# Fitting a minibinder to a Leucobacter SLH domain-containing protein

The target, from a Leucobacter SLH domain-containing protein: MAAFIFRMEDPKGYVAPKVSPFVDVNPGDPFYKEIAWMYESKLSTGYKEAAGKPSYRPNAGLTREAMAAFIYRLEAPQNYKAPAVSPMADMKPGMKFYKEISWMYSVKLTTGNTTERGKEYLPKDELSRQAMAAFIHRLVTSYRA

The starting minibinder, 63 residues long: MKGLVDHFWDLLKWAEDTGKSYEDIEDLMDDLAEIGEIKNSKKKFEGLKNFAKKFEEFKKKNQ

Predicted structure:
């Protein structure tokens, strides 16, 4: 369901507020504009705190393979078939999240990491919640139409 | 109240922390994807509330 991302509010022309909606994210922090946009769009309203603003938890992490599973479900591509020959050296058919990761490569949401063995995804490396905001923002700007 | 992206994150993080496979959480991931397609804000909010209850029950059953 690629249309899910295209139904999100268009971030083009979005101006991040001078006052952060989150207690643990400030203007000038990495990906502040994208994080604030997600709050305004109600995609991520964070976690309730005892008083005041919610927290975003920008440094919390997930593995890159878990992030691929998330992005795949958010886009919900129809009729995608994972290739029999992996485009990345550290991924092969039958591995956890191979379908989701190969899809991300096929639509250029990831170009992989160039190593001495070729392109690698590095499925066990972590991504932060602030990096997730950047991925979601790129999805919206790449699939607008 | 948590948004759609917060729910996805928490589900996946819980699965990582507890060693669950994608197959174990596939139905819950599908539920969130369906909620994400809901245009009516009130219905989407109700969907997220129902998901939260379902996820808590699932966690108790699968600790």
């Amino acid at each position: 369901m690629a249309a899910f991302i295209f139904r999100m509010e268009d971030p083009k022309g979005y101006v991040a507020p001078k006052v952060s909606p989150f207690v643990d994210v400030n203007p000038g922090d990495p990906f502040y504009k994208e994080i604030a946009w997600m709050y305004e769009s109600k995609l991520s309203t964070g976690y309730k705190e005892a008083a005041g603003k919610p927290s975003y938890r920008p440094n919390a992490g997930l593995t890159r393979e878990a992030m691929a599973a998330f992005i795949y479900r958010l886009e919900a591509p129809q009729n995608y078939k994972a290739p029999a020959v992996s485009p990345m050296a550290d991924m092969k058919p039958g591995m956890k999240f191979y379908k989701e990761i190969s899809w991300m490569y096929s639509v250029k949401l990831t170009t992989g990491n160039t190593t001495e063995r070729g392109k690698e995804y590095l499925p066990k490396d972590e991504l932060s919640r602030q990096a997730m905001a950047a991925f979601i923002h790129r999805l919206v700007t790449s699939y607008r139409a | 109240m948590k948004g759609l992206v917060d729910h996805f994150w928490d589900l996946l993080k819980w699965a990582e922390d507890t060693g669950k496979s994608y197959e174990d959480i596939e139905d819950l991931m599908d539920d969130l994807a369906e909620i994400g397609e809901i245009k009516n804000s009130k219905k989407k909010f109700e969907g997220l509330k129902n998901f939260a209850k379902k996820f808590e029950e699932f966690k108790k059953k699968n600790q």

The target site has a hydrophobic floor built largely from helices, including Met38, Met67, Phe70, Leu74, Met132 and Ile136. Loops around Leu43 and Ala60 offer backbone hydrogen bonds, while Arg73, Lys96 and Arg129 add positive charge. All structures and binding effects here are model predictions, and experiments might show otherwise.

## Helix 1 and the hydrophobic floor

The first mutant changes binder leucine 12 to phenylalanine, in helix 1. The starting design cannot be placed reliably on the target, so the leucine has no assignable partners. In the prediction, the replacement appears to boost binding, and this becomes the working design. Phe12 lies against target Leu62, Ala69 and Phe70, where its broad ring plausibly gives the helix a defined seat.

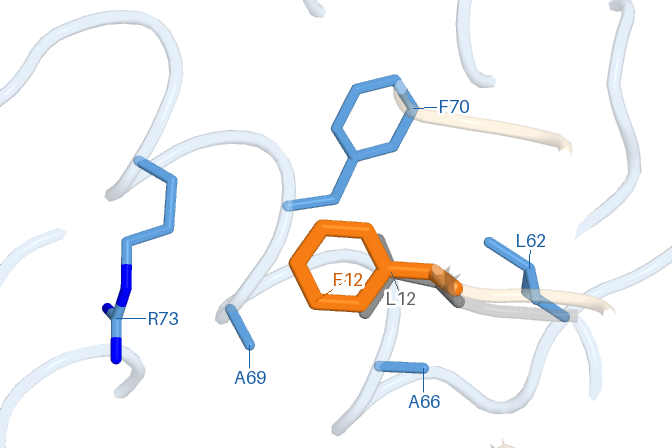
Leucine 12 to phenylalanine, with the old side chain gray, the new one orange, and target residues including Leu62, Ala69 and Phe70 blue. The close-ups each come from a single predicted structure, whose polar contacts are dashed; the text counts only contacts that most of the models share.

Next comes glutamate 37 to arginine, in helix 2, where the glutamate touches target Met1. This mutant looks like a worse binder than the working design in the model, and is dropped. Arg37 meets target Phe4 and bonds through its backbone to target Arg7. Binder Lys2 and Val5 lose target Tyr47 and Ser44 respectively, so the cost may lie at the start of the chain.

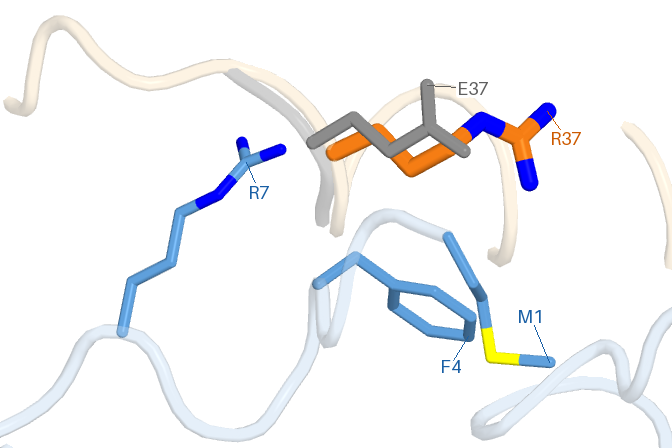
Glutamate 37 to arginine, beside target Met1, Phe4 and Arg7.

A double mutant changes phenylalanine 8 to glutamate and tryptophan 9 to serine. Phe8 rests on target Phe70, Arg73 and Leu74, while Trp9 lies among target Ala60, Gly61, Leu62, Met67, Ser128, Arg129 and Met132. Per the model, the pair probably lowers affinity sharply, and both aromatics stay. No dependable pose remains. Putting polar groups against a greasy surface is the likely problem, though the two effects cannot be separated.

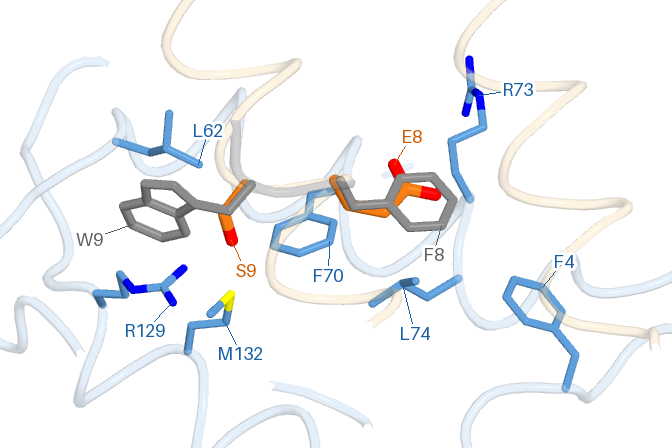
Phenylalanine 8 to glutamate and tryptophan 9 to serine, laid onto the earlier pose near target Leu62, Phe70, Leu74 and Met132.

Tryptophan 9 to methionine alters only the residue between target Leu62, Arg129 and Met132. For this mutant, predicted binding deteriorates severely, so Trp9 is retained. The binder again has no clear placement, suggesting that a flexible hydrophobic chain cannot stand in for the large, flat indole.

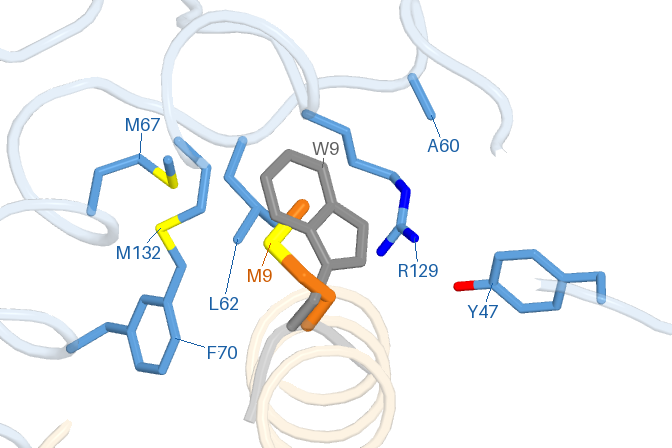
Tryptophan 9 to methionine, among target Leu62, Met67, Arg129 and Met132.

## The binder's amino terminus and the target's Leu43 loop

Glycine 3 to tyrosine comes together with lysine 13 to glutamate. The Gly3 backbone hydrogen-bonds to target Thr45, while Lys13 bonds to the backbone of target Gly61 and leans on Leu62. Against the working design, computed binding is weaker, and neither replacement is kept. The pose becomes uncertain. Crowding at the loop or loss of the lysine's hydrogen bond could each be responsible.

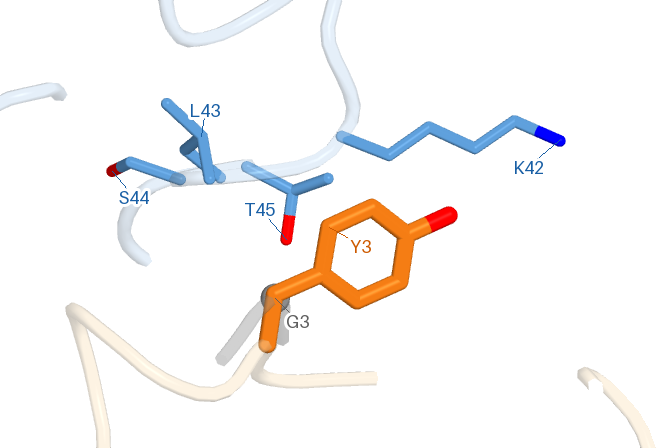
Glycine 3 to tyrosine, beside target Lys42, Leu43, Ser44 and Thr45.

Valine 5 to alanine trims a side chain that touches target Leu43, Ser44, Phe70, Met132 and Ile136. The replacement appears neutral in the prediction, and the working design keeps valine. Ala5 contacts only target Leu43, preserving the hydrogen bond between their backbones. The valine's other contacts therefore seem to contribute little.

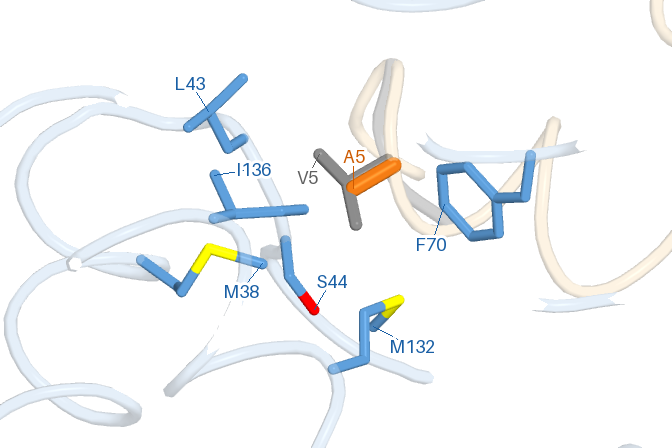
Valine 5 to alanine, with target Leu43, Ser44, Phe70, Met132 and Ile136.

## Around target Phe97 and Leu62

In helix 2, tyrosine 22 to methionine replaces a ring lying against target Ala66 and Phe97. The mutant is predicted to be a better binder and becomes the working design. Met22 keeps target Phe97, and binder Asp30 gains a salt bridge to target Arg73, although Val5 slips off target Ser44 and Phe12 off target Leu62. The slimmer side chain may let helix 2 settle more favorably.

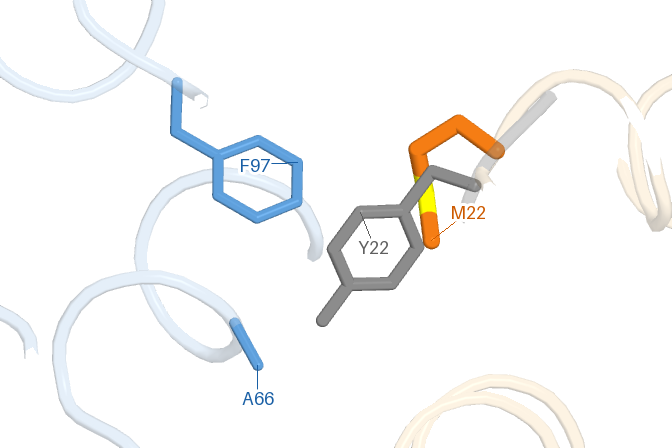
Tyrosine 22 to methionine, next to target Ala66 and Phe97.

Tryptophan 9 to methionine now returns with Met22 present, the indole still spanning target Leu62, Met67, Arg129 and Met132. According to the model, it probably lowers affinity greatly, and it is discarded. No trustworthy pose emerges, which reinforces the inference that this spot needs the size and shape of tryptophan.

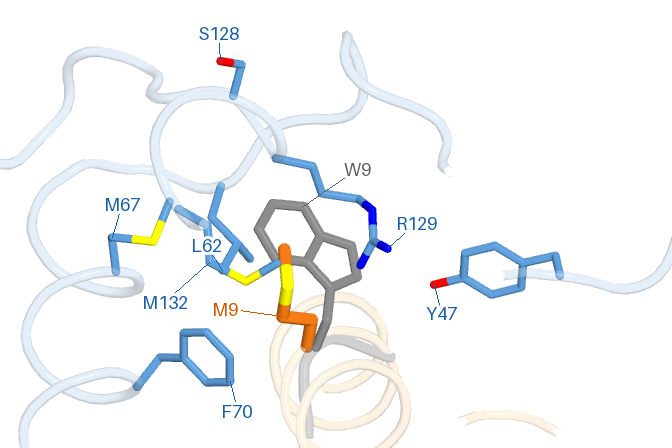
Tryptophan 9 to methionine, laid onto the earlier pose among target Leu62, Met67, Arg129 and Met132.

Glutamate 16 to lysine reverses a charge further along helix 1. Glu16 touches target Leu62 and hydrogen-bonds to both the side chain and backbone of target Thr63. Modelled binding deteriorates steeply, and the glutamate stays. The mutant cannot be positioned with confidence, perhaps because lysine cannot accept hydrogen bonds as the carboxylate does.

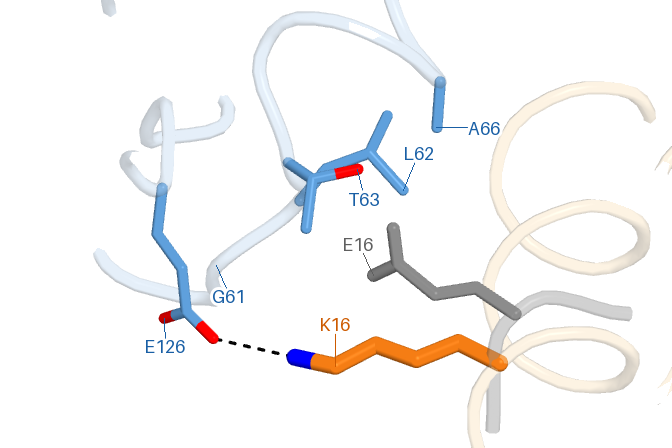
Glutamate 16 to lysine, near target Leu62, Thr63 and Glu126.

## Helix 3

Serine 41 to glutamate changes a binder residue with no lasting target contact. Compared with the working design, predicted binding is equivalent, and serine remains. The glutamate finds no regular partner either, which probably explains the indifference.

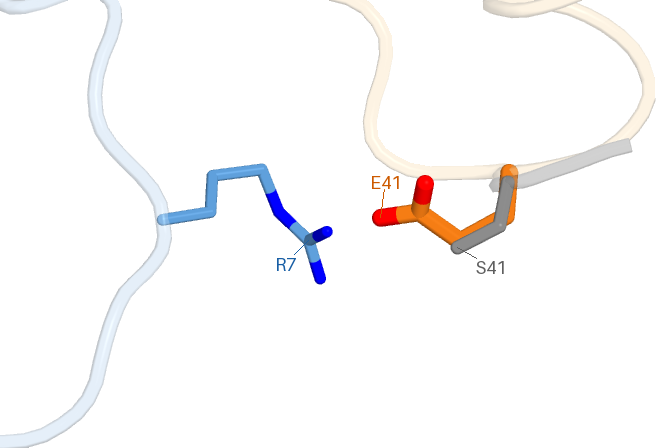
Serine 41 to glutamate, with target Arg7.

## Helices 1 and 2 around target Phe70

Valine 5 to phenylalanine enlarges the residue facing target Leu43, Met132 and Ile136. In the calculation, this appears to compromise binding badly, and it is set aside. The ring adds target Met38, Ser44, Tyr56, Phe70 and Arg129 but loses Ile136, while binder Trp9 loses target Met67. In this setting the extra bulk may disturb the tryptophan's fit.

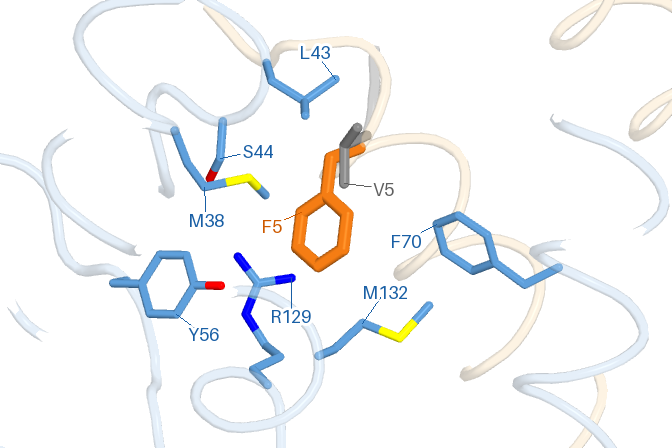
Valine 5 to phenylalanine, among target Met38, Leu43, Tyr56, Phe70 and Arg129.

Phenylalanine 8 to methionine replaces a ring that now touches target Phe4, Phe70 and Leu74. The modelled mutant looks like a better binder and is carried forward. Met8 holds those partners and adds target Arg73. A flexible, still hydrophobic chain probably follows this surface more easily than a rigid ring.

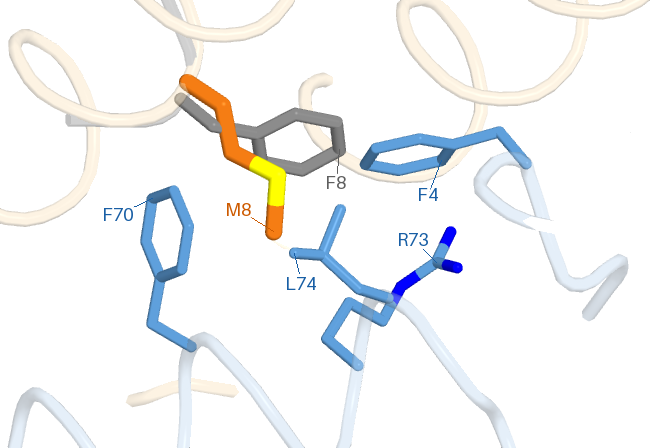
Phenylalanine 8 to methionine, against target Phe4, Phe70, Arg73 and Leu74.

Glutamate 37 to arginine is tried on this new background, where the glutamate only grazes target Ala2 and Ala3. Per the model, it probably lowers affinity a great deal, and it is not kept. Arg37 bonds to the backbone of target Arg73, but binder Leu4 and Met8 leave target Phe4, and Met8 also loses Arg73. Binder Glu16 approaches the like-charged target Glu126. These costs seem to outweigh the new bond.

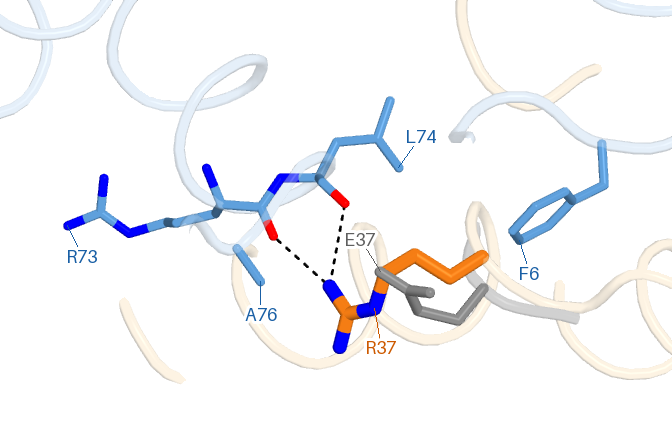
Glutamate 37 to arginine, with the old binder laid onto the new pose near target Arg73, Leu74 and Ala76.

Lysine 2 to methionine is paired with aspartate 6 to tryptophan. Lys2 rests on target Tyr47. Asp6 hydrogen-bonds to target Ser44 and the backbone of Thr45 and Gly46, and forms a salt bridge with target Arg129. Binding is expected to deteriorate drastically, so both original residues stay. The mutant has no settled pose. Losing the aspartate's polar network is the likelier cause, but neither replacement is tested alone.

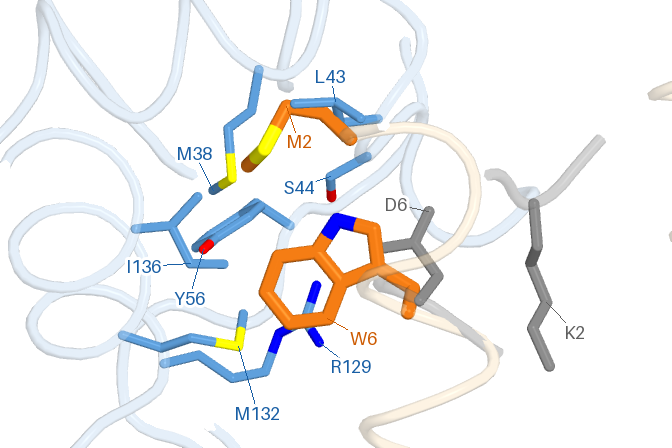
Lysine 2 to methionine and aspartate 6 to tryptophan, laid onto the earlier pose near target Leu43, Ser44, Tyr56 and Arg129.

Phenylalanine 12 to methionine removes the ring from target Ala69 and Phe70. Relative to the working design, computed binding is far weaker, and Phe12 stays. Met12 reaches target Leu62, Met67 and Phe70. Binder Glu26 gains a salt bridge to target Arg73, but Met8 loses that arginine, Met22 trades target Phe97 for Ala69, and Ala33 leaves target Phe4. The ring may help keep both helices in register.

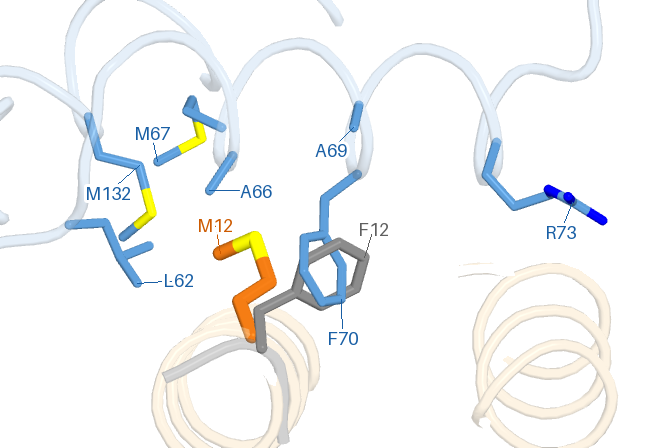
Phenylalanine 12 to methionine, among target Leu62, Met67, Ala69 and Phe70.

Valine 5 to phenylalanine and glutamate 37 to arginine now arrive together. Val5 touches target Leu43, Met132 and Ile136, and Glu37 brushes target Ala2 and Ala3. In the prediction, the pair appears to boost binding, and both enter the working design. The pose shifts: Phe5 keeps the valine's partners and adds target Phe6, Met38 and Phe70, while Arg37 bonds to the backbone of target Arg73 and lies along Leu74 and Ala76. Binder Leu4 moves from target Phe4 to Phe70 and Leu74, Met8 exchanges target Phe4 for Met67, and Gly3 releases target Thr45.

Each replacement alone is predicted to hurt, so they may support the shifted pose jointly. However, Phe5 alone was tested before Met8 arrived, and the methionine may also be making room for it.

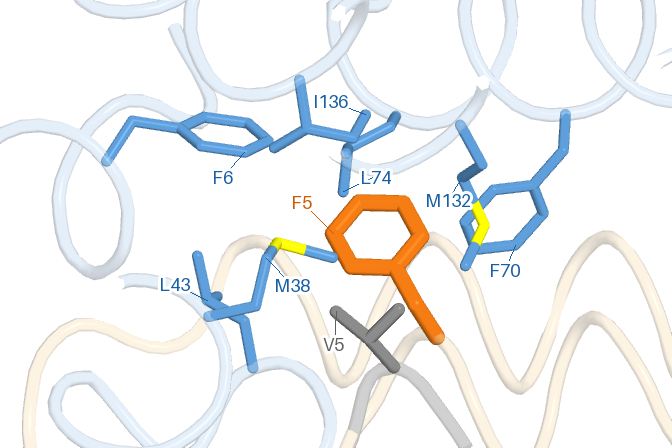
Valine 5 to phenylalanine, among target Phe6, Met38, Leu43, Phe70, Met132 and Ile136.

Methionine 29 to glutamine, in helix 2, accompanies lysine 39 to tryptophan in the following loop. Met29 lies on target Ala69 and Arg73, and Lys39 on target Phe4. This mutant looks like a worse binder in the model and is dropped. Gln29 hydrogen-bonds to target Arg73 but loses Ala69, Trp39 meets target Arg7, and binder Leu4 leaves target Phe70. Lost hydrophobic packing may outweigh new contacts near the target's amino terminus, though neither replacement can be singled out.

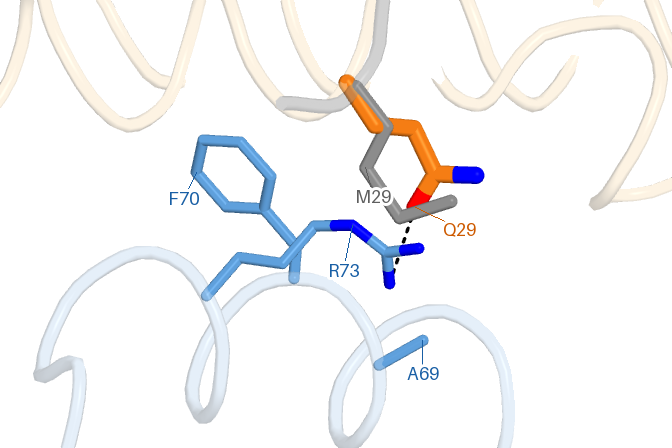
Methionine 29 to glutamine, beside target Ala69, Phe70 and Arg73.

Phenylalanine 5 to tyrosine adds a hydroxyl to the ring enclosed by target Phe6, Met38, Leu43, Phe70, Met132 and Ile136. Per the model, this probably boosts affinity, and it is kept. Tyr5 gives up target Phe6 and Phe70, gains Leu74 and retains the rest, including the backbone bond to Leu43. The ring may sit more comfortably, but the hydroxyl shows no hydrogen bond, and the contacts do not clearly explain the gain.

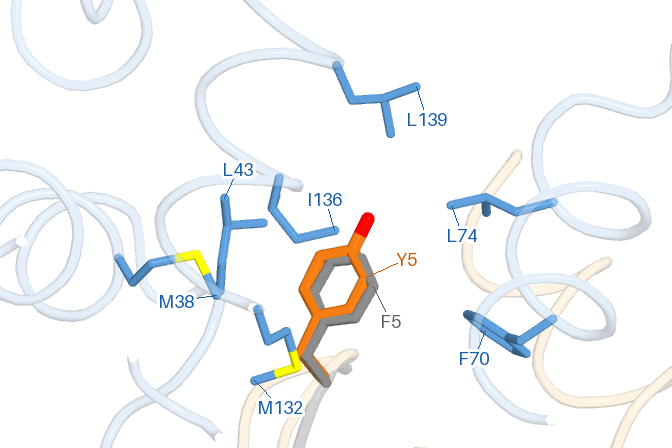
Phenylalanine 5 to tyrosine, among target Met38, Leu43, Leu74, Met132 and Ile136.

## The whole interface

The best design overall: MKGLYDHMWDLFKWAEDTGKSMEDIEDLMDDLAEIGRIKNSKKKFEGLKNFAKKFEEFKKKNQ

It differs from the start by Tyr5, Met8, Phe12, Met22 and Arg37. Its predicted binding is far better, and its interface is modelled with confidence.

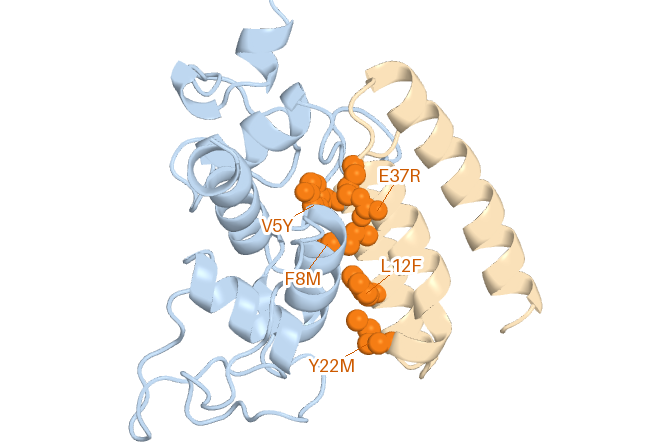
The final complex, with the target pale blue, the binder pale orange and side chains that differ from the start as orange spheres.

The predictions favor a binder whose first helix lays a well-fitted hydrophobic face on the target. That means tryptophan at 9 between target Leu62 and Met132, phenylalanine at 12 against target Phe70, and flexible methionine at 8. Position 5 bonds to the backbone of target Leu43 and does best with tyrosine, although a ring there helps only in the designs that also carry Met8 and Arg37.

Around this core, they favor keeping Asp6 against target Ser44 and Arg129, and Lys13 against the backbone of target Gly61, though both were changed only in pairs. Helix 2 supplies Met22 on target Phe97, Met29 on target Ala69 and Phe70, and Arg37 at the backbone of target Arg73. Its Glu23 and Asp30 form salt bridges with target Lys96 and Arg73 respectively.

The predictions argue against methionine at 9 or 12, polar residues at 8 and 9 together, and lysine at 16, even though Glu16 ends up near target Glu126 without its earlier hydrogen bonds. They also disfavor Arg37 while position 5 is still valine, so these two positions are best judged together.